Researcher: The target is UPF0102 protein SAMN05216456_3090, with this sequence: MQPSPSRPSNKRQVAERDGQRGEALAALFLQLKFYRLRDRRYKTPVGEIDLVLERGSTLVFAEVKMRSKWERADEALEAVNVSRIVRAAEYWLARHPEDREKSCRFDVIFLAPGRWPRHLINAFDAG

The starting binder is a nanobody, numbered sequentially along its chain: QVQLQESGGGLVQAGGSLRLSCAASGNISRLDAMGWYRQAPGKEREFVAAISNEGYTMYADSVKGRFTISRDNAKNTVYLQMNSLKPEDTAVYYCASGNYGYWGQGTQVTVSS

Predicted structure:
Amino acid sequence: MQPSPSRPSNKRQVAERDGQRGEALAALFLQLKFYRLRDRRYKTPVGEIDLVLERGSTLVFAEVKMRSKWERADEALEAVNVSRIVRAAEYWLARHPEDREKSCRFDVIFLAPGRWPRHLINAFDAG
Amino acid sequence: QVQLQESGGGLVQAGGSLRLSCAASGNISRLDAMGWYRQAPGKEREFVAAISNEGYTMYADSVKGRFTISRDNAKNTVYLQMNSLKPEDTAVYYCASGNYGYWGQGTQVTVSS
């Protein structure tokens, strides 16, 4: 059912709150796995990273995806803008020289209502 | 260094309730997400409940509806309210920090049938 012609700001505000809740739940889930949260919603001129985390000598750049259905994981991966995330990660490393010796990893966290988050480790490479 | 100290464990009959506390001290600025884990004899440690700094919570399926995690950031203390306890809840309960992997020493919970 198409939504009524209401103000776009109302739908945007609901989607933004759901996105912020999703990112917070994804961060909590990764912290349960003892990842240390370094930053959330890291914005750069070349892209944005939802979560930056570390565990041991590994630095993780994580993208959070909200899905209404479980069986869309491969479509969600195709929708991920890999080049944008990689460029933002390079921007991070330029500004955090202490992280340059760490192994870097790109993960995706899938969230769906009523289900545990799904953690896709090493979802894509930098190139 | 952060120190985590659990309290509130003990012996309780099935159907009863206990409230566990986890007090944090030391360099508490390093704390963020906090959680409870448990380990029964001969079993692997398993996740029970967690709470973010903002108050978002997650629970293992086996405890949903019976256990409630909460935190008091002014007291640097995390709580686990355990209701409708079952013998299978018998375990050592550990408080843990999500950041830096700090652990408490554990508190025994024993639920008799």

Modeller: Every structure and every gain or loss in binding here is a computed prediction, unconfirmed by measurement.

Researcher: N99→G with Y100→R, in the binder's CDR3: keep or toss, binding-wise?

Modeller: Keep; predicted binding improves, and this becomes the working design. N99 hydrogen-bonds to the target's Q31 and L37 backbone, while Y100 bonds to and rests against target R36. Afterwards, G99 makes a backbone-to-backbone hydrogen bond with Q31, and R100 sits near the similarly charged R36. Those contacts alone hardly explain a gain, though glycine may let the loop settle more comfortably.

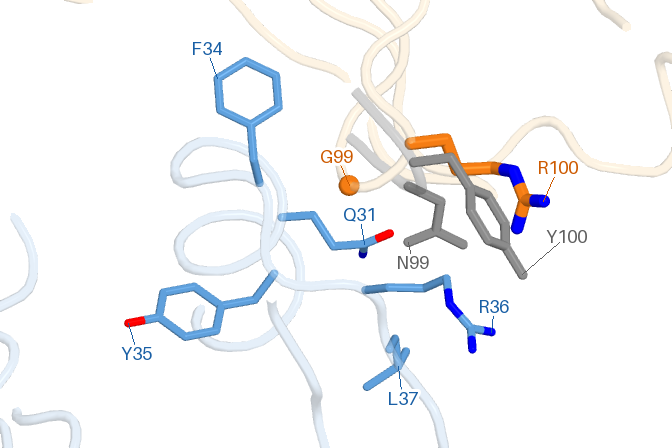
N99→G and Y100→R, with old side chains gray, new ones orange, and target residues including Q31, R36 and L37 blue. The close-ups each come from a single predicted structure, whose polar contacts are dashed; the description keeps to bonds found in a majority of the models.

Researcher: If the binder carried Y59→K in CDR2 and G99→P, would its binding get stronger?

Modeller: No, it is predicted to weaken greatly. Position 59 only grazes target W116 either way. Proline lies against the target's Q31, F34, Y35 and R36, but glycine's backbone hydrogen bond disappears, and binder S52 leaves target L28. The rigid ring may distort the loop.

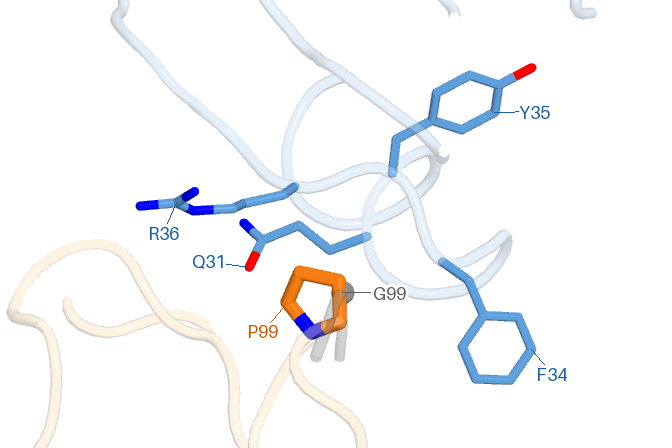
G99→P beside target Q31, F34, Y35 and R36.

Researcher: Does G99→W with G101→F, both in CDR3, tend to improve or spoil binding?

Modeller: It spoils predicted binding badly. W99 trades the backbone bond to target Q31 for contact with target R36, and F101 finds no stable partner where glycine brushed target F34. The binder shifts, and its Y37 loses a hydrogen bond to the target's L32 backbone. Two large rings may be more than this loop can accommodate.

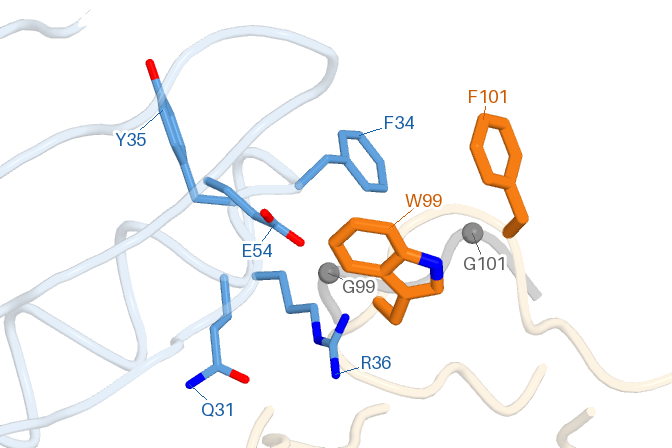
G99→W and G101→F with target Q31, F34, Y35 and R36.

Researcher: What is the net effect of giving the working design Y56→W in CDR2 and G101→D?

Modeller: A large net loss in predicted binding. Y56 lies on the target's helical residues R21, A24 and L25, while G101 skims target F34. The variant cannot be placed reliably, so its contacts are unknown. Tryptophan might fit the helix poorly, or aspartate might disturb CDR3.

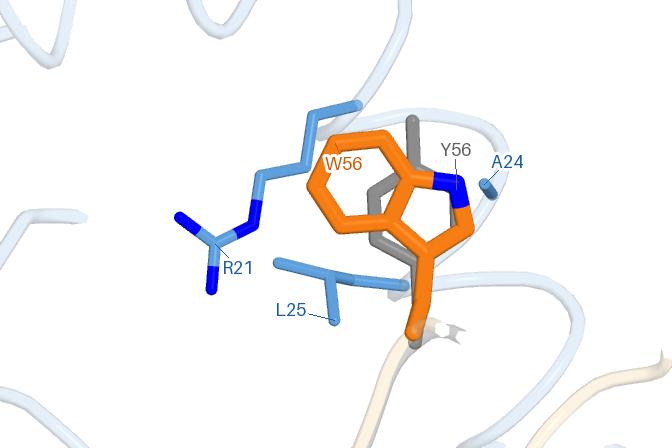
Y56→W beside target R21, A24 and L25.

Researcher: Hypothetically, would D32→N in CDR1 with Y59→F make this binder worse or better?

Modeller: Worse, according to the prediction. D32 has only glancing contact with target Q31, and N32 just reaches Q31 and target L37. Either ring at 59 merely brushes target W116. The binder gives up a negative charge and a hydroxyl, but these marginal contacts do not explain the decline.

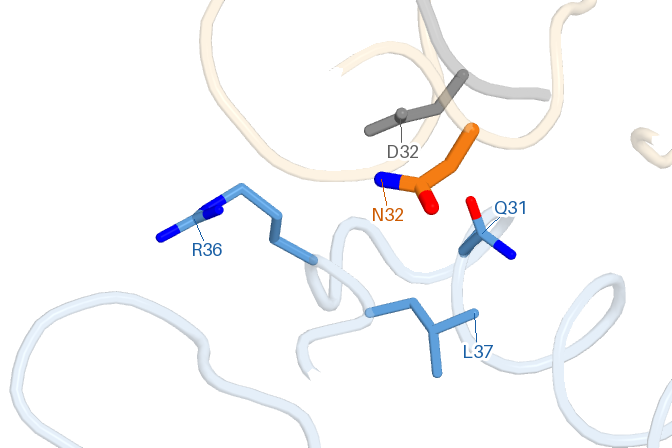
D32→N near target Q31, R36 and L37.

Researcher: A33→S in CDR1 with G101→K: keep or toss?

Modeller: Toss; computed binding worsens sharply. A33 rests against target Q31, and serine turns that contact into hydrogen bonding. K101 loses glycine's light touch on target F34 and has no lasting partner. Elsewhere, binder Y37 and G99 lose their bonds to the target backbone, and binder S52 comes off target L28. New hydrogen bonds apparently cannot make up for a disturbed fit around them.

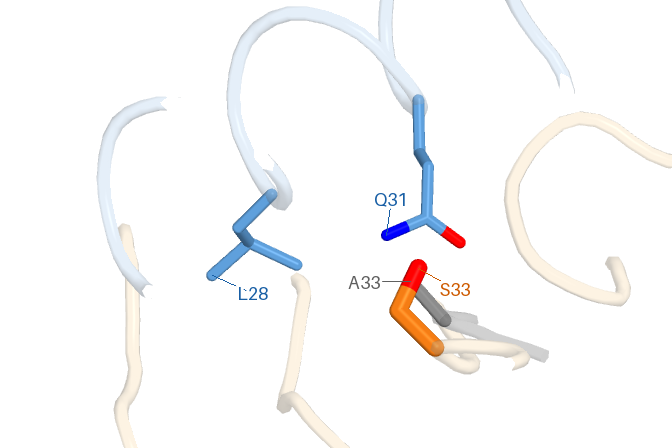
A33→S beside target L28 and Q31.

Researcher: If the binder carried D32→R and, in CDR2, E54→Q, would it bind more strongly?

Modeller: No, it is expected to bind far more weakly. E54 forms a salt bridge with target R40, which neutral glutamine cannot do, and arginine reverses the charge at 32, on the fringe of target Q31. No dependable bound arrangement emerges. A more positive binder may be a poor match for a surface carrying several arginines.

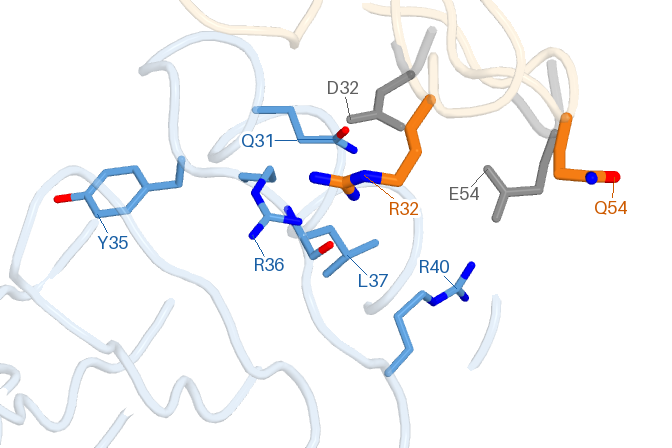
D32→R and E54→Q, laid onto the earlier design's pose, with target Q31, R36 and R40.

Researcher: Do the CDR2 substitutions I51→L and E54→A tend to improve or spoil binding?

Modeller: They seem to do neither in the prediction, so the working design stays. Both isoleucine and leucine at 51 hardly reach target L28. Alanine gives up the salt bridge to target R40, and binder G99 loses its bond to target Q31, while binder M58 gains contact with target L32. The bridge may be dispensable, or its loss may be offset here.

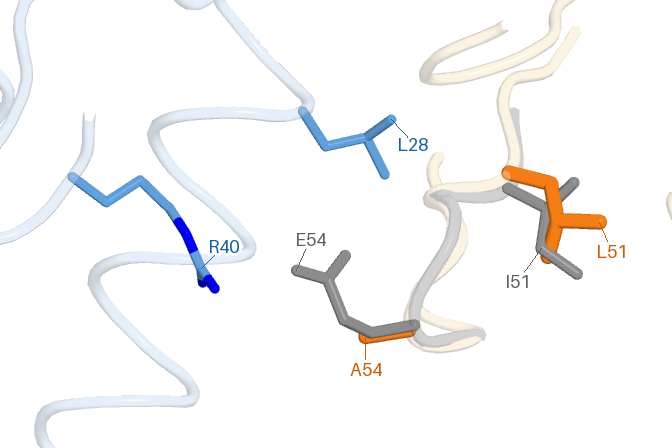
I51→L and E54→A with target L28 and R40.

Researcher: What is the net effect of S52→N with M58→F, also in CDR2?

Modeller: A net loss in modelled binding. S52 sits against target L28, whereas asparagine only skims L28 and target A24. M58 nestles among the target's L28, F29, W116 and P117, and phenylalanine keeps those neighbours while adding target L32. Flexible methionine may suit that hydrophobic patch better than a rigid ring, or the looser contact at 52 may be responsible.

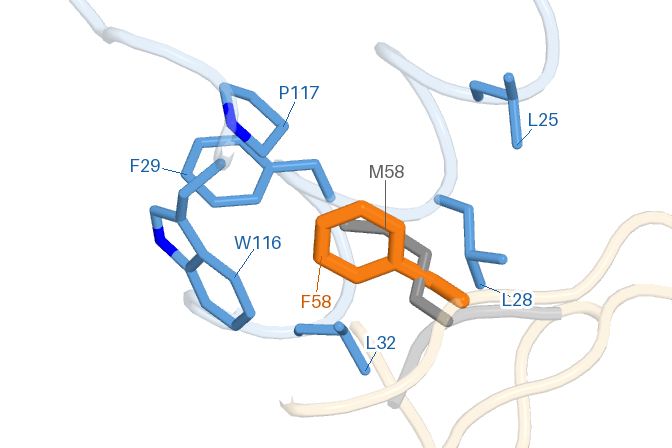
M58→F among target L28, F29, L32, W116 and P117.

Researcher: Would A50→S in CDR2 with R100→G make the binder worse or better?

Modeller: Much worse, by prediction. A50 meets target L32, a nonpolar contact where a serine hydroxyl could be costly to bury. Glycine at 100 removes the positive charge near target R36, but also makes a run of glycines that may leave CDR3 too floppy. With no trustworthy placement of the variant, both explanations are tentative.

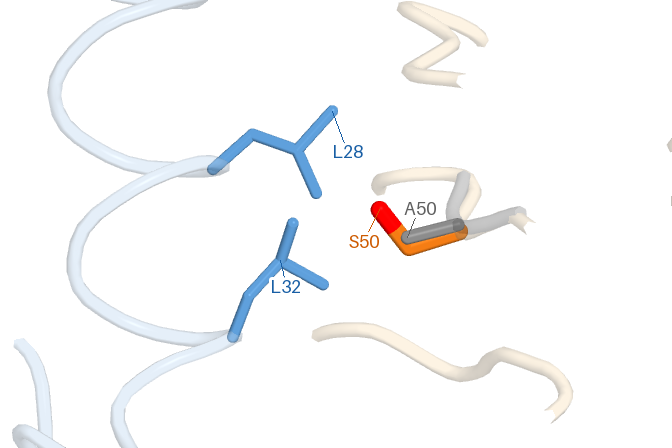
A50→S, laid onto the earlier design's pose, beside target L28 and L32.

Researcher: G99→I with G101→Y: keep or toss?

Modeller: Toss; predicted binding falls steeply. I99 leans on target Q31 in place of glycine's backbone bond, Y101 reaches target R36, and binder R100 moves from R36 to target F34. Meanwhile, the binder's framework loses the Y37 bond to target L32 and the W103 contact with F34. The bulkier loop seems to gain its contacts at the framework's expense.

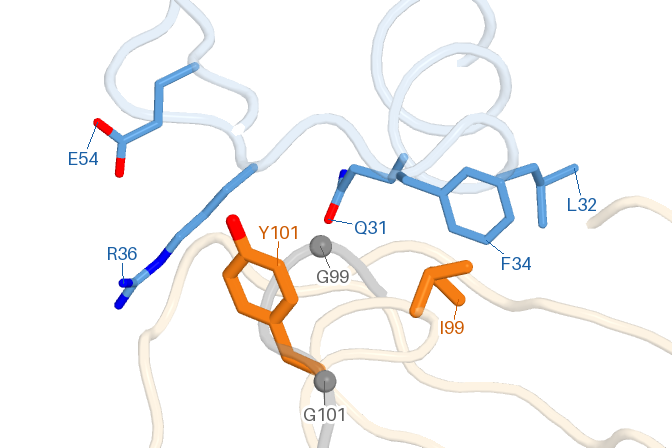
G99→I and G101→Y, with the old binder laid onto the new pose, near target Q31, L32, F34 and R36.

Researcher: If the binder carried Y56→R and Y59→V, would binding strengthen?

Modeller: No, it is predicted to become much weaker. The variant removes the aromatic ring covering target R21, A24 and L25, along with the one at the edge of target W116, and its position on the target is uncertain. Arginine at 56 would plausibly cover the helix less well and could repel R21, though valine may contribute too.

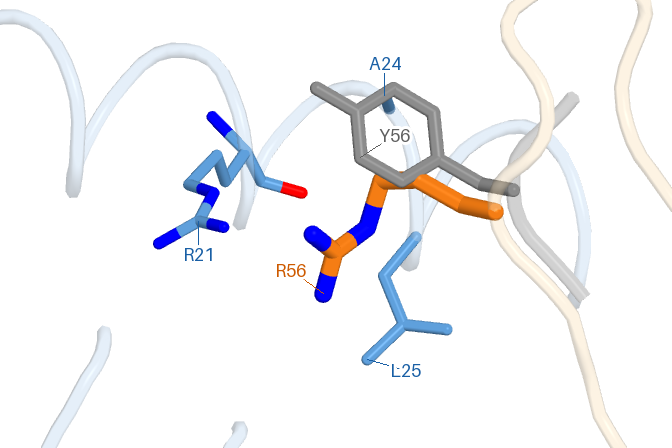
Y56→R near target R21, A24 and L25.

Researcher: Does E54→Y with M58→I tend to improve binding or spoil it?

Modeller: It spoils computed binding severely. Tyrosine cannot reproduce the salt bridge to target R40. Isoleucine is hydrophobic like methionine, but shorter and branched near the backbone, so it may fit poorly among target L28, F29, W116 and P117. There is no reliable complex from which to read new contacts.

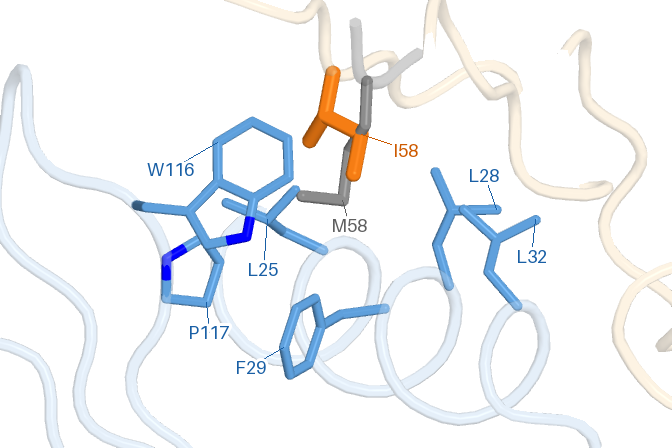
M58→I among target L28, F29, W116 and P117.

Researcher: What is the net effect of Y56→N together with G99→N?

Modeller: A heavy predicted loss. Asparagine at 56 offers much less surface than tyrosine to target R21, A24 and L25. At 99, it restores the starting residue in place of the glycine bonded to target Q31's backbone. Either could matter, and the variant has no well-defined binding geometry to distinguish them.

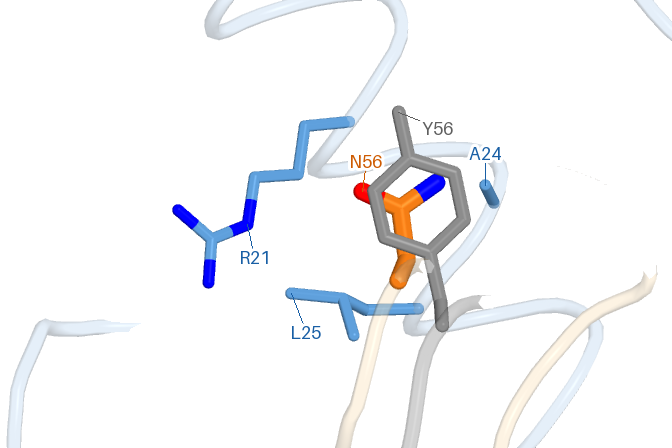
Y56→N beside target R21, A24 and L25.

Researcher: Hypothetically, would I51→L with S97→D in CDR3 make the binder worse or better?

Modeller: Better, in the prediction, and both substitutions enter the working design. Position 51 still only grazes target L28, as 97 does target F34. The differences lie nearby: binder A96 now sits against F34, binder R100 is no longer close to target R36, and binder G99 loses its bond to target Q31. Aspartate may rearrange CDR3 and ease charge repulsion. I51→L makes no net difference alongside E54→A, which hints at S97→D, but neither appears alone.

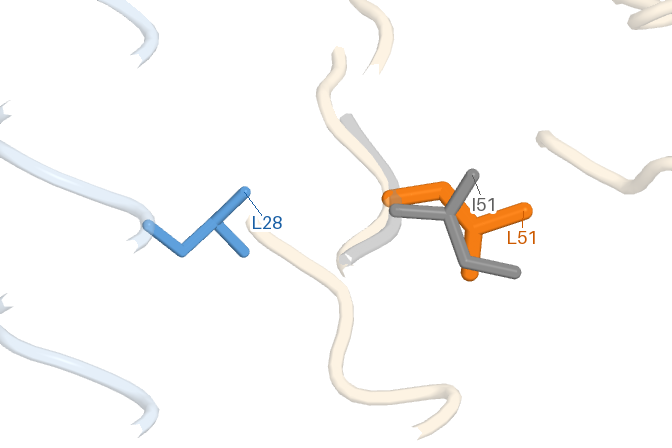
I51→L beside target L28.

Researcher: G98→A with G99→L, in CDR3: keep or toss?

Modeller: Toss; expected binding is far worse. In the new working design, both glycines lightly touch the target's Q31 and Y35, with G98 also near its F34 and G99 near its R36. The variant finds no convincing placement. Since those contacts are so slight, the glycines may matter for their small size or the backbone shapes they permit.

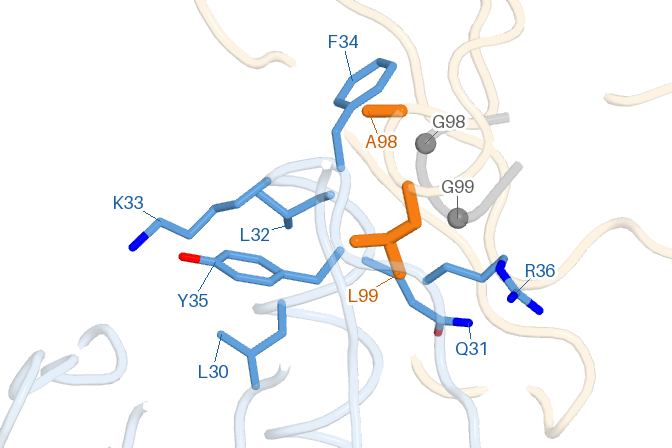
G98→A and G99→L, laid onto the earlier design's pose, near target Q31, F34, Y35 and R36.

Researcher: If the binder carried E54→G and M58→L, would binding get stronger?

Modeller: No, modelled binding weakens greatly. Glycine cannot pair with target R40 and may loosen CDR2, while branched leucine may not follow methionine's path among target L28, F29, W116 and P117. The new contacts cannot be assigned with confidence. Because the E54→A variant tolerates losing the bridge, position 58 is a reasonable suspect, though not a proven one.

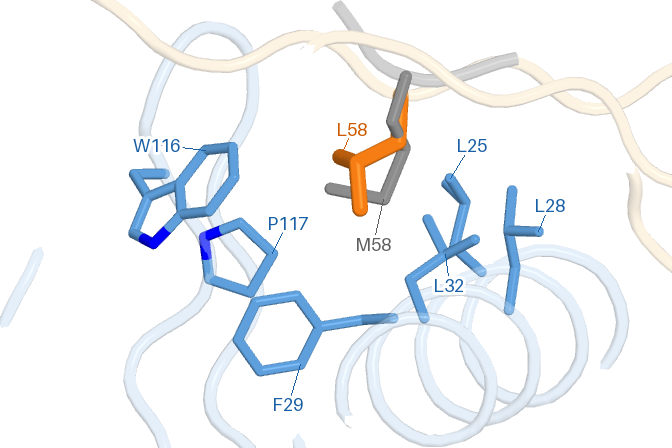
M58→L among target L28, F29, W116 and P117.

Researcher: Which design comes out best overall?

Modeller: The one carrying I51→L, S97→D, N99→G and Y100→R. Its predicted binding is far better than the starting design's, with moderate confidence in the modelled interface. Its sequence is: QVQLQESGGGLVQAGGSLRLSCAASGNISRLDAMGWYRQAPGKEREFVAALSNEGYTMYADSVKGRFTISRDNAKNTVYLQMNSLKPEDTAVYYCADGGRGYWGQGTQVTVSS

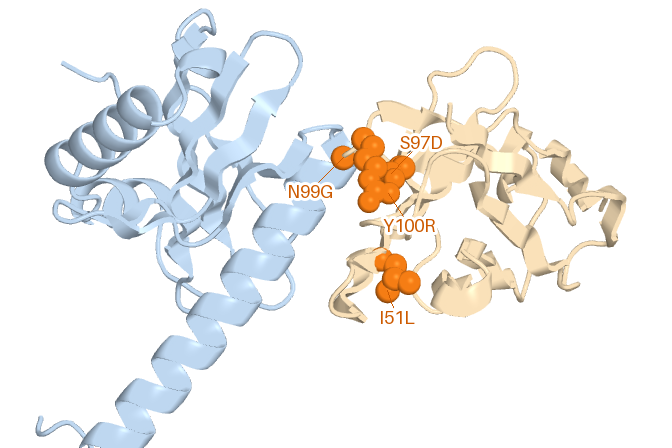
The whole final complex, with the target pale blue, the binder pale orange, and side chains that differ from the start as orange spheres.

Researcher: What does this target want from a binder?

Modeller: The predictions favor a closely fitting, largely nonpolar cover for its helix and neighbouring loops. In CDR2, that means tyrosine at 56 over target R21, A24 and L25, and flexible methionine at 58 against target L28, F29, W116 and P117. Small binder residues complete the fit: A33 on target Q31, A50 on target L28 and L32, and S52 on L28. Binder E54 adds a salt bridge to target R40, although one variant does about as well without it.

Framework aromatics carry much of the rest. Binder F47 meets target L32 and W116, binder Y37 bonds to the L32 backbone, and Y37 joins the binder's W103 and CDR3 residue A96 around target F34. The favored CDR3 has aspartate at 97, arginine at 100, and glycines at 98, 99 and 101.

Because the substitutions come in pairs, individual preferences remain inferences. Still, the predictions favor avoiding bulk or rigidity at those glycines, replacements for Y56 or M58, polar groups at 33 or 50, and new contacts that cost the framework its hold on target L32 and F34.